# Questions at the ThiS surface: a nanobody, edit by edit

Start with a phenylalanine, the only one in the target chain. It sits on a helix, beside a strand that offers a tyrosine and an isoleucine. What should a binder place against such a greasy patch, when charged residues stand close by?

The target is the sulfur carrier protein ThiS from Verrucomicrobiota, and the binder is a nanobody. Structures and binding verdicts alike are computed here; none was measured in an experiment.

Target sequence: MSDKIHITANGKPYVIAAQATLPEFLDTLGLAPERVVVERNREALTPAETLKATLANGDNLEIVRIVAGG

Starting nanobody sequence: QVQLQESGGGLVQPGGSLRLSCAASGSIFSRYTFGWYRQAPGKQRELVAAISSKGYTLYADSVKGRFTISRDNAKNTVYLQMNSLKPEDTAVYYCTAQLRGSDVIYWGQGTQVTVSS

Predicted structure:
């Protein structure tokens, strides 16, 4: 069984644990879900979706910090 | 705030190993996400590995299976074990620390890793 997946975030390829949640992934980048907007596979996620999403092999993420207040 | 000091860099032959250390001082170590970035001459700085405060890890695809990041909260130290080193791993390696959601990233001064025969 594979215990690793490959994803791309902001154009960079990464390897993370299989079944990693999006919040866990963001945490490794020092980001908080409430301070970013995430587009997964060209679909913008709502805040609720961001908190519960599980990443899959081949996922492509674009992550933008919410600029208001820094 | 956090002060970071890297060590363990040096010259190594292809296929060799090095272990980088990053000693952290200042604020509460256990709350930080730590990362290792590298920058080769003429290239952009890139994230190589990261470890969250809860121990989740991330690796750049280019180093998967060869590098291992770890943290020792008792020693306030982050490590990067680098195995099977290649000439393209030659770079200055920087340790970083960031609180979750903060836009402030603390950087060490860097340690040179050179992989050459």
């Amino acid at each position: 069984m594979s215990d690793k997946i490959h994803i791309t975030a902001n154009g960079k390829p990464y390897v993370i644990a299989a079944q990693a949640t999006l919040p866990e992934f963001l945490d490794t980048l020092g980001l908080a879900p409430e301070r970013v907007v995430v587009e997964r596979n060209r679909e913008a996620l709502t805040p609720a979706e961001t908190l519960k999403a599980t990443l899959a092999n081949g996922d492509n993420l674009e992550i933008v910090r919410i600029v208001a207040g820094g | 705030q956090v002060q970071l000091q890297e060590s363990g860099g040096g010259l190594v032959q292809p296929g060799g190993s090095l272990r980088l250390s990053c000693a952290a001082s200042g604020s509460i170590f256990s709350r930080y996400t730590f990362g290792w970035y590298r920058q080769a001459p003429g290239k952009q700085r890139e994230l190589v590995a990261a470890i969250s405060s809860k121990g989740y890890t991330l690796y750049a695809d280019s180093v998967k299976g060869r590098f291992t990041i770890s943290r020792d909260n008792a020693k306030n130290t982050v490590y990067l074990q680098m195995n099977s080193l290649k000439p393209e791993d030659t770079a200055v390696y920087y340790c970083t620390a960031q609180l979750r959601g903060s836009d402030v990233i603390y950087w060490g001064q860097g340690t040179q890793v050179t992989v050459s025969s």

Residues are numbered sequentially along each chain, not by an antibody scheme. The phenylalanine is the target's Phe25. The binder's Leu58, in CDR2, covers it along with Tyr14, Ile16, Thr28 and Leu29. CDR1 contributes Thr33, whose side chain hydrogen-bonds to the backbone of Asp27. CDR3 lies along the loop from Gly30 to Ala32, and framework residues Leu47, Asp61 and Lys64 reach the strand side. The starting design is the first working design.

## Y56L + T57R

What happens when two neighbors in CDR2 change together? Tyr56 hydrogen-bonds to the target's Glu24 and rests against it. Thr57 only grazes Ile16 and Thr28. The candidate makes them leucine and arginine.

Result: the pair is strongly favored by the calculation, and both edits enter the working design. Leu56 now touches Ile16, Glu24 and Thr28, while Arg57 makes slight contact with Val15 and Ile16. Leucine's greasy side chain probably suits Ile16, though the edits are not separated.

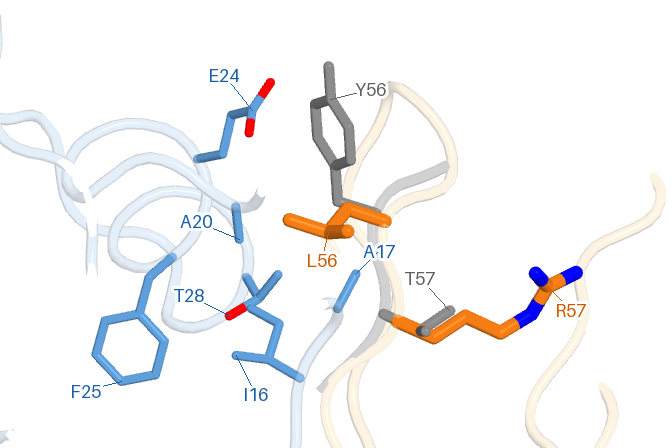
Close-up of Y56L + T57R, with the old side chains gray, the new ones orange and target residues, including Ile16, Glu24 and Thr28, blue. Here and below, any dashes link polar atoms that lie close in one sampled model; the text follows the consensus of the predictions, so the two can differ.

## L58N + D103Y

Can the center of CDR2 turn polar? Leu58 covers Tyr14, Ile16, Phe25, Thr28 and Leu29. In CDR3, Asp103 forms a salt bridge with Arg65. This candidate installs asparagine and tyrosine.

Result: predicted affinity is much lower, and the working design stands. The model finds no reliable placement for the complex, so there are no new contacts to read. Polar asparagine is probably a poor match for the greasy patch, but the loss of Asp103's charge may matter too.

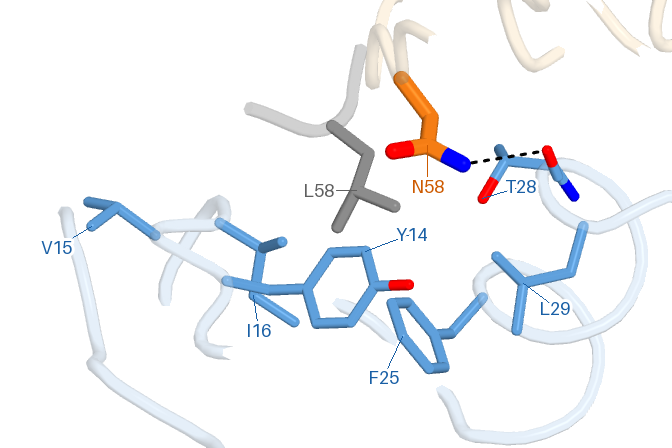
Close-up of L58N, with target residues including Tyr14, Ile16, Phe25 and Leu29.

## L58I + R100K

What if the chemistry barely changes? Isoleucine is as greasy as Leu58, and lysine keeps the positive charge of Arg100, which touches Ala32 and forms a salt bridge with Glu34.

Result: the predicted effect is strongly negative, so neither edit is kept. Again the complex has no dependable modelled pose. Leucine and isoleucine differ in shape, which may count at a crowded position, but the pairing leaves the cause open.

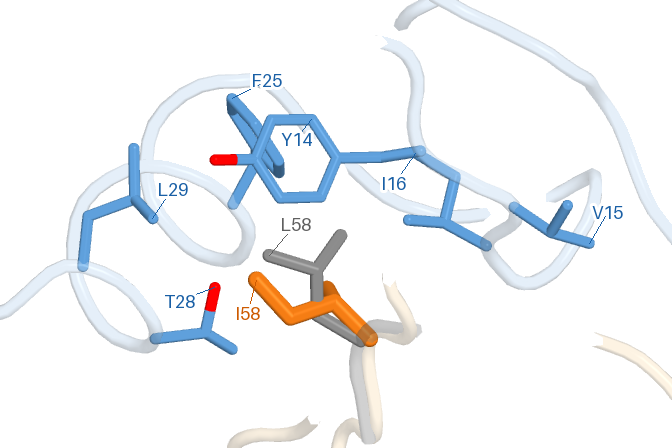
Close-up of L58I, with target residues including Tyr14, Ile16, Phe25 and Leu29.

## A50F + L56F

Would more aromatic surface help? Ala50 sits against Thr28, and Leu56 touches Ile16, Glu24 and Thr28. Both become phenylalanine.

Result: the calculation disfavors this candidate by a wide margin, and the working design is unchanged. No pose can be trusted. Two much larger side chains probably crowd the area around Thr28; which one does more harm is unknown.

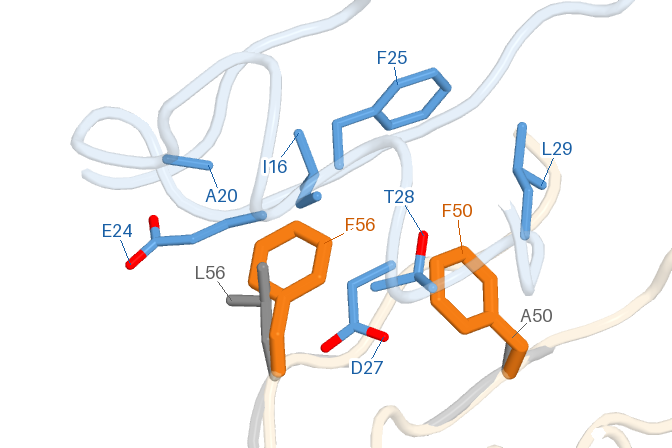
Close-up of A50F + L56F, laid onto the earlier design's pose, with target residues including Ile16, Glu24, Phe25 and Thr28.

## L56I + G101A

Does the exact shape at position 56 matter, and does a glycine in CDR3? Leu56 has the contacts just described. Gly101 shares a backbone-to-backbone hydrogen bond with Gly30.

Result: binding is predicted to diminish, and both edits are dropped. Ile56 keeps all three of leucine's contacts. Ala101 loses the bond to Gly30 and only brushes Ala32 and Arg35. That lost bond is the likelier culprit, though the edits were not tried apart.

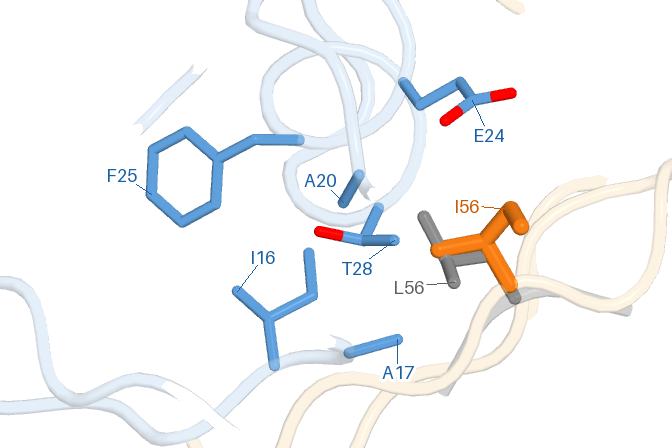
Close-up of L56I, with target residues including Ile16, Glu24, Phe25 and Thr28.

## F34L + L56G

What if position 56 loses its side chain altogether? Glycine replaces Leu56, while leucine replaces Phe34, a CDR1 residue with no steady contact to the target.

Result: predicted affinity falls sharply, and the working design stays. The modelled complex is not dependable. Glycine has no side chain with which to cover Ile16, a plausible part of the loss; any effect of F34L cannot be separated.

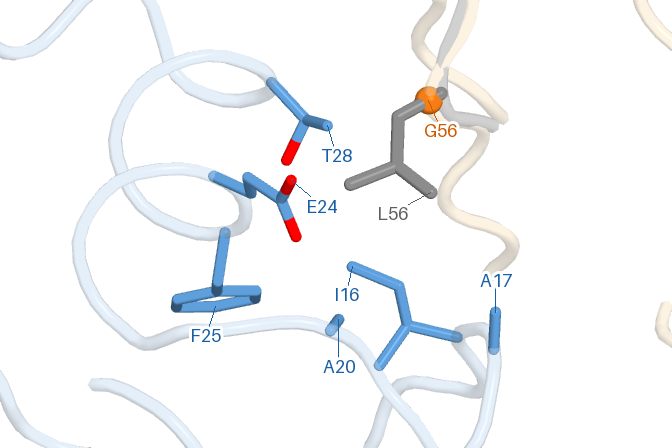
Close-up of L56G, laid onto the earlier design's pose, with target residues including Ile16, Glu24 and Thr28.

## Y59K + D103P

Which matters here, backbone or side chain? Tyr59 pairs with Val15 through backbone atoms on both sides. Asp103 holds its salt bridge with Arg65. The edits bring in lysine and proline.

Result: the calculation disfavors the pair, and neither edit is adopted. Lys59 keeps the backbone bond to Val15, but Pro103 retains only a slight contact with Arg65. Proline has no charge to offer an arginine, which probably contributes.

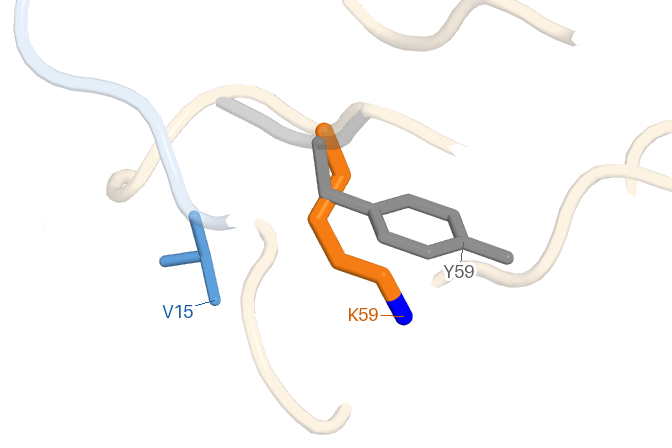
Close-up of Y59K, with the target's Val15.

## Q98T

What does a shorter polar side chain do at the start of the CDR3 contact? Gln98 rests on Gly30, and threonine takes its place, alone.

Result: this edit is predicted to diminish binding, so glutamine remains. Thr98 still rests on Gly30, so the contacts listed do not explain the drop. Threonine's shorter reach is one possible reason.

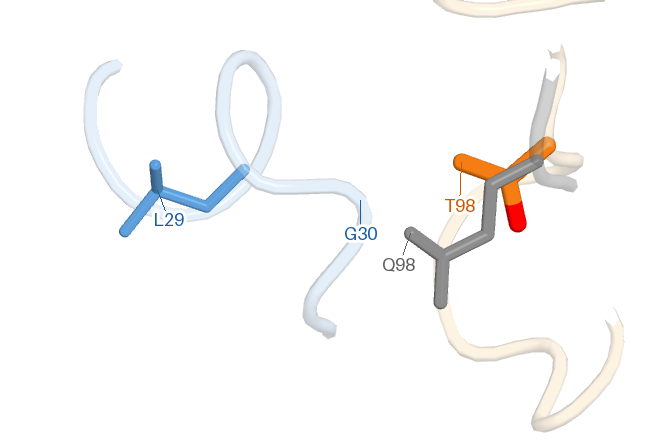
Close-up of Q98T, with the target's Leu29 and Gly30.

## T33V + R100Y

Can greasier side chains work on both sides of Asp27? Thr33 hydrogen-bonds to that residue's backbone and touches Thr28. Arg100 touches Ala32 and bridges to Glu34. The candidate uses valine and tyrosine.

Result: the predicted effect is strongly negative, and the working design holds. Val33 still touches Asp27 and Thr28, and Tyr100 reaches Asp27, Leu31 and Ala32. Yet valine's side chain cannot hydrogen-bond, so the lost bond to Asp27 is a likely contributor.

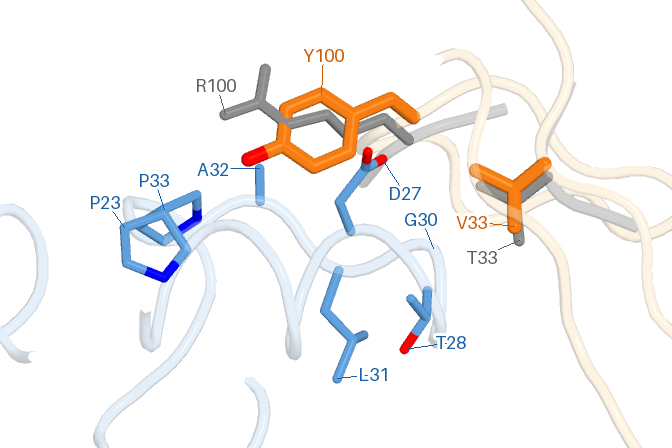
Close-up of T33V + R100Y, with target residues including Asp27, Thr28, Leu31 and Ala32.

## S52L + G101S

Is there room for grease at position 52? Ser52 touches Asp27 and Thr28, and Gly101 keeps its backbone bond with Gly30. They become leucine and serine.

Result: predicted affinity is far lower, and both edits are left behind. No credible pose emerges. A greasy side chain beside charged Asp27 is a probable mismatch, but the change at Gly101 clouds the reading.

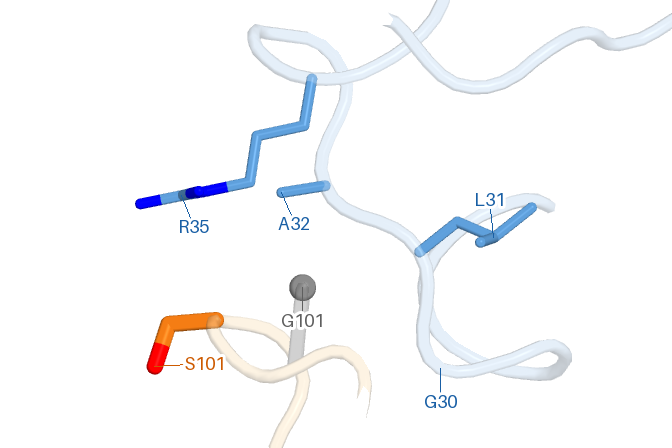
Close-up of G101S, laid onto the earlier design's pose, with the target's Gly30, Leu31, Ala32 and Arg35.

## L56Y + R57S

What if tyrosine returns to position 56, this time beside a serine? Leu56 touches Ile16, Glu24 and Thr28; Arg57 grazes Val15 and Ile16.

Result: the calculation strongly disfavors the change, so Leu56 and Arg57 remain. The pose is unreliable. The starting design accommodated Tyr56, so tyrosine alone does not explain this failure, and the contacts offer no further clue.

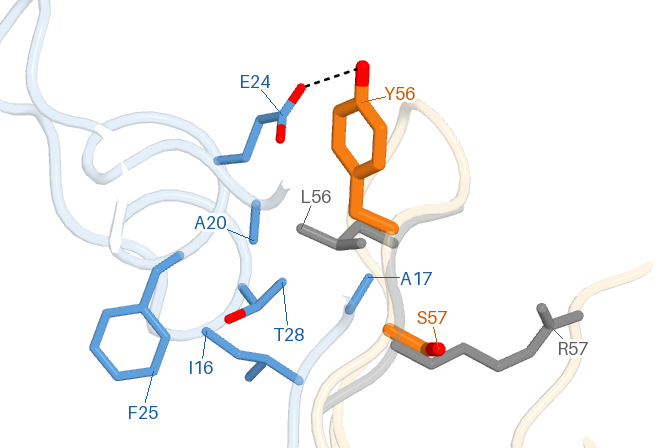
Close-up of L56Y + R57S, with target residues including Ile16, Glu24, Phe25 and Thr28.

## L99V

How much does a residue at the edge matter? Leu99, in CDR3, only skims Gly30. Valine replaces it.

Result: predicted affinity is essentially unchanged, and the edit is not carried forward. Val99 skims Gly30 just as lightly, while Arg100 picks up a contact with Asp27. A side chain with so little contact probably has little to gain or lose.

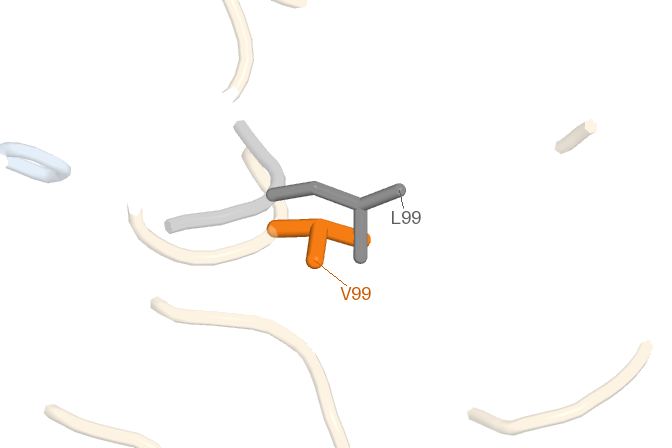
Close-up of L99V, where no target residue is close enough to be drawn.

## R100K + S102G

Does a positive charge suffice at position 100? Arg100 touches Ala32 and bridges to Glu34. Ser102 lightly meets Gly30 and Arg65. Lysine and glycine replace them.

Result: binding is predicted to diminish, and the working design is kept. Lys100 still touches Ala32 but lacks the salt bridge; Gly102 keeps the same light contacts. Charge alone does not seem to be enough, though the pairing prevents a firm assignment.

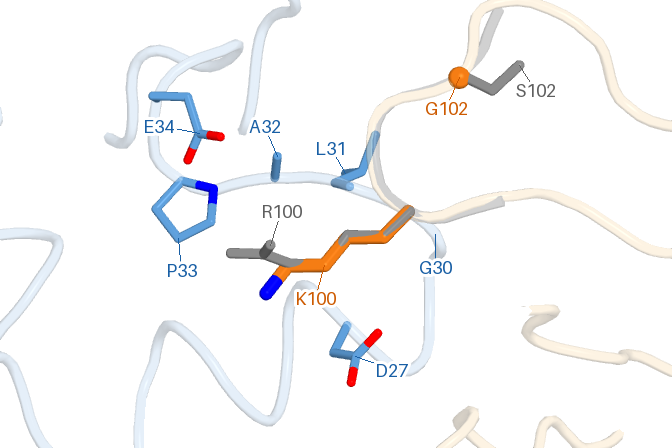
Close-up of R100K + S102G, with target residues including Asp27, Ala32 and Glu34.

## R100T

And if the charge goes entirely? Threonine, small and polar, replaces Arg100 by itself, giving up the salt bridge with Glu34.

Result: the calculation favors this edit, and Thr100 joins the working design. It hydrogen-bonds to Asp27 and touches Asp27, Leu31 and Ala32, while Ser52 loses its contact with Asp27. A compact polar side chain probably fits beside Asp27 better than a long charged one.

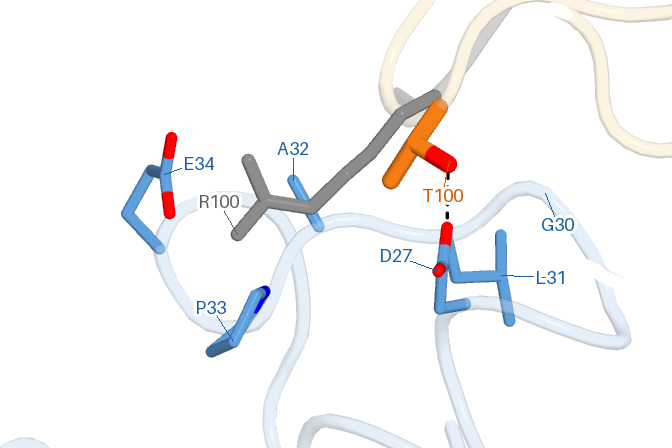
Close-up of R100T, with target residues including Asp27, Leu31, Ala32 and Glu34.

## G101R + D103E

Can CDR3 gain by adding charge? Gly101 bonds through its backbone to Gly30 and Arg35. Asp103 bridges to both Arg35 and Arg65. Arginine and glutamate come in.

Result: the predicted effect is strongly negative, and neither edit is kept. Arg101 gains a salt bridge with Glu34, but Gly101's backbone bonds disappear. Glu103 holds Arg35 and loses Arg65, and Thr100 leaves Leu31 and Ala32. Arginine's bulk probably disturbs the loop, though D103E may share the blame.

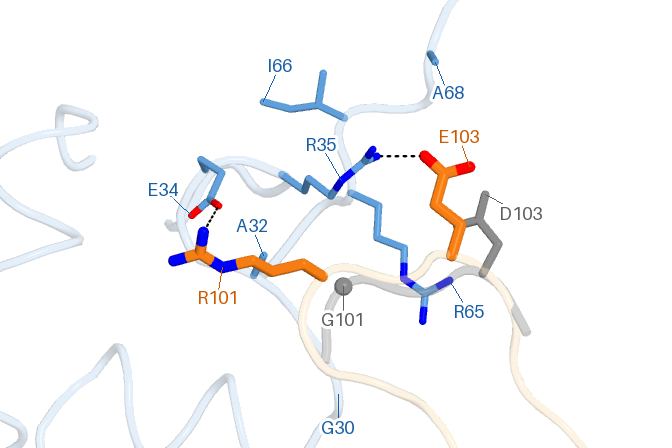
Close-up of G101R + D103E, with target residues including Gly30, Glu34, Arg35 and Arg65.

## S52I + L58Y

What about a branched greasy residue at 52 and an aromatic one at 58? Ser52 touches Thr28, and Leu58 still covers the patch around Phe25.

Result: predicted affinity drops steeply, and the working design is untouched. The model settles on no reliable pose. Tyrosine is larger than leucine and may not fit the space, but S52I changes at the same time.

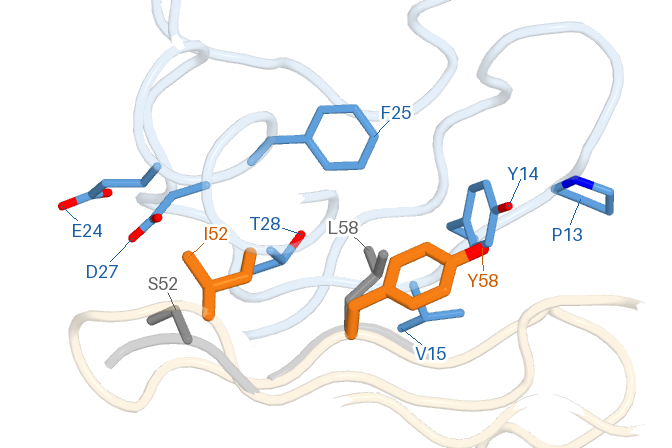
Close-up of S52I + L58Y, laid onto the earlier design's pose, with target residues including Tyr14, Phe25, Asp27 and Thr28.

## S52N + Y59M

Would a longer polar side chain at 52 find a partner? Ser52 touches Thr28, and Tyr59 bonds to Val15 through its backbone. They become asparagine and methionine.

Result: this pair is predicted to boost binding, and both edits are carried forward. Asn52 hydrogen-bonds to Asp27 and touches Asp27 and Thr28; Met59 keeps the backbone bond. Asparagine's polar side chain suits Asp27, a likely source of the gain, though Met59's share is unknown.

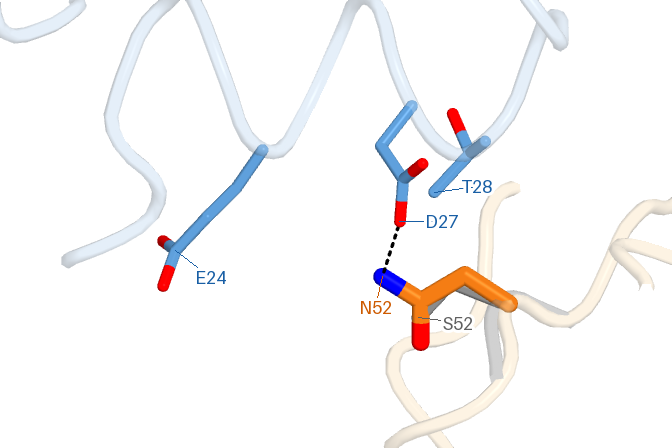
Close-up of S52N, with the target's Glu24, Asp27 and Thr28.

## The final design

The last working design is the overall best, and the calculation favors it strongly over the start. It carries S52N, Y56L, T57R, Y59M and R100T.

Final nanobody sequence: QVQLQESGGGLVQPGGSLRLSCAASGSIFSRYTFGWYRQAPGKQRELVAAINSKGLRLMADSVKGRFTISRDNAKNTVYLQMNSLKPEDTAVYYCTAQLTGSDVIYWGQGTQVTVSS

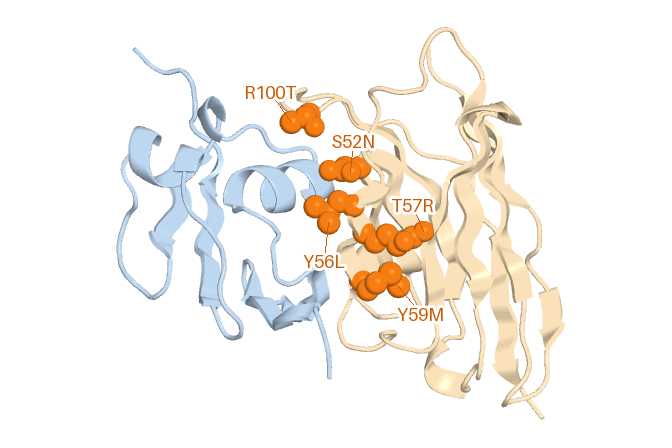
The whole final complex, with the target pale blue, the binder pale orange and the side chains that differ from the start shown as orange spheres.

## What this target wants from a binder

The predictions favor leucine at position 58, over Tyr14, Ile16, Phe25, Thr28 and Leu29. Asparagine, isoleucine and tyrosine all fared far worse there, though always alongside another edit. Leucine is also the favored choice at 56, against Ile16, Glu24 and Thr28.

Around Asp27, they favor compact polar side chains: Thr33, Asn52 and Thr100. Thr100 has the clearest support, since R100T was tried alone. Greasy replacements at 33 and 52 came only in disfavored pairs.

In CDR3, keep Gln98 against Gly30, Gly101 for its backbone bonds, and acidic Asp103 for Arg35 and Arg65. Only the case for Gln98 rests on a single edit. Position 99 looks tolerant of valine. At 59 the backbone bond to Val15 survives lysine and methionine alike, so the side chain may be freer to vary.

Leu47, Asp61 and Lys64 were never edited; their contacts with Tyr14, His6, Pro13 and Val15 are reasons to leave them alone. Above all, the predictions advise against bulk near Thr28, polar side chains over the Phe25 patch, and trading Gly101's backbone bonds for a new side chain.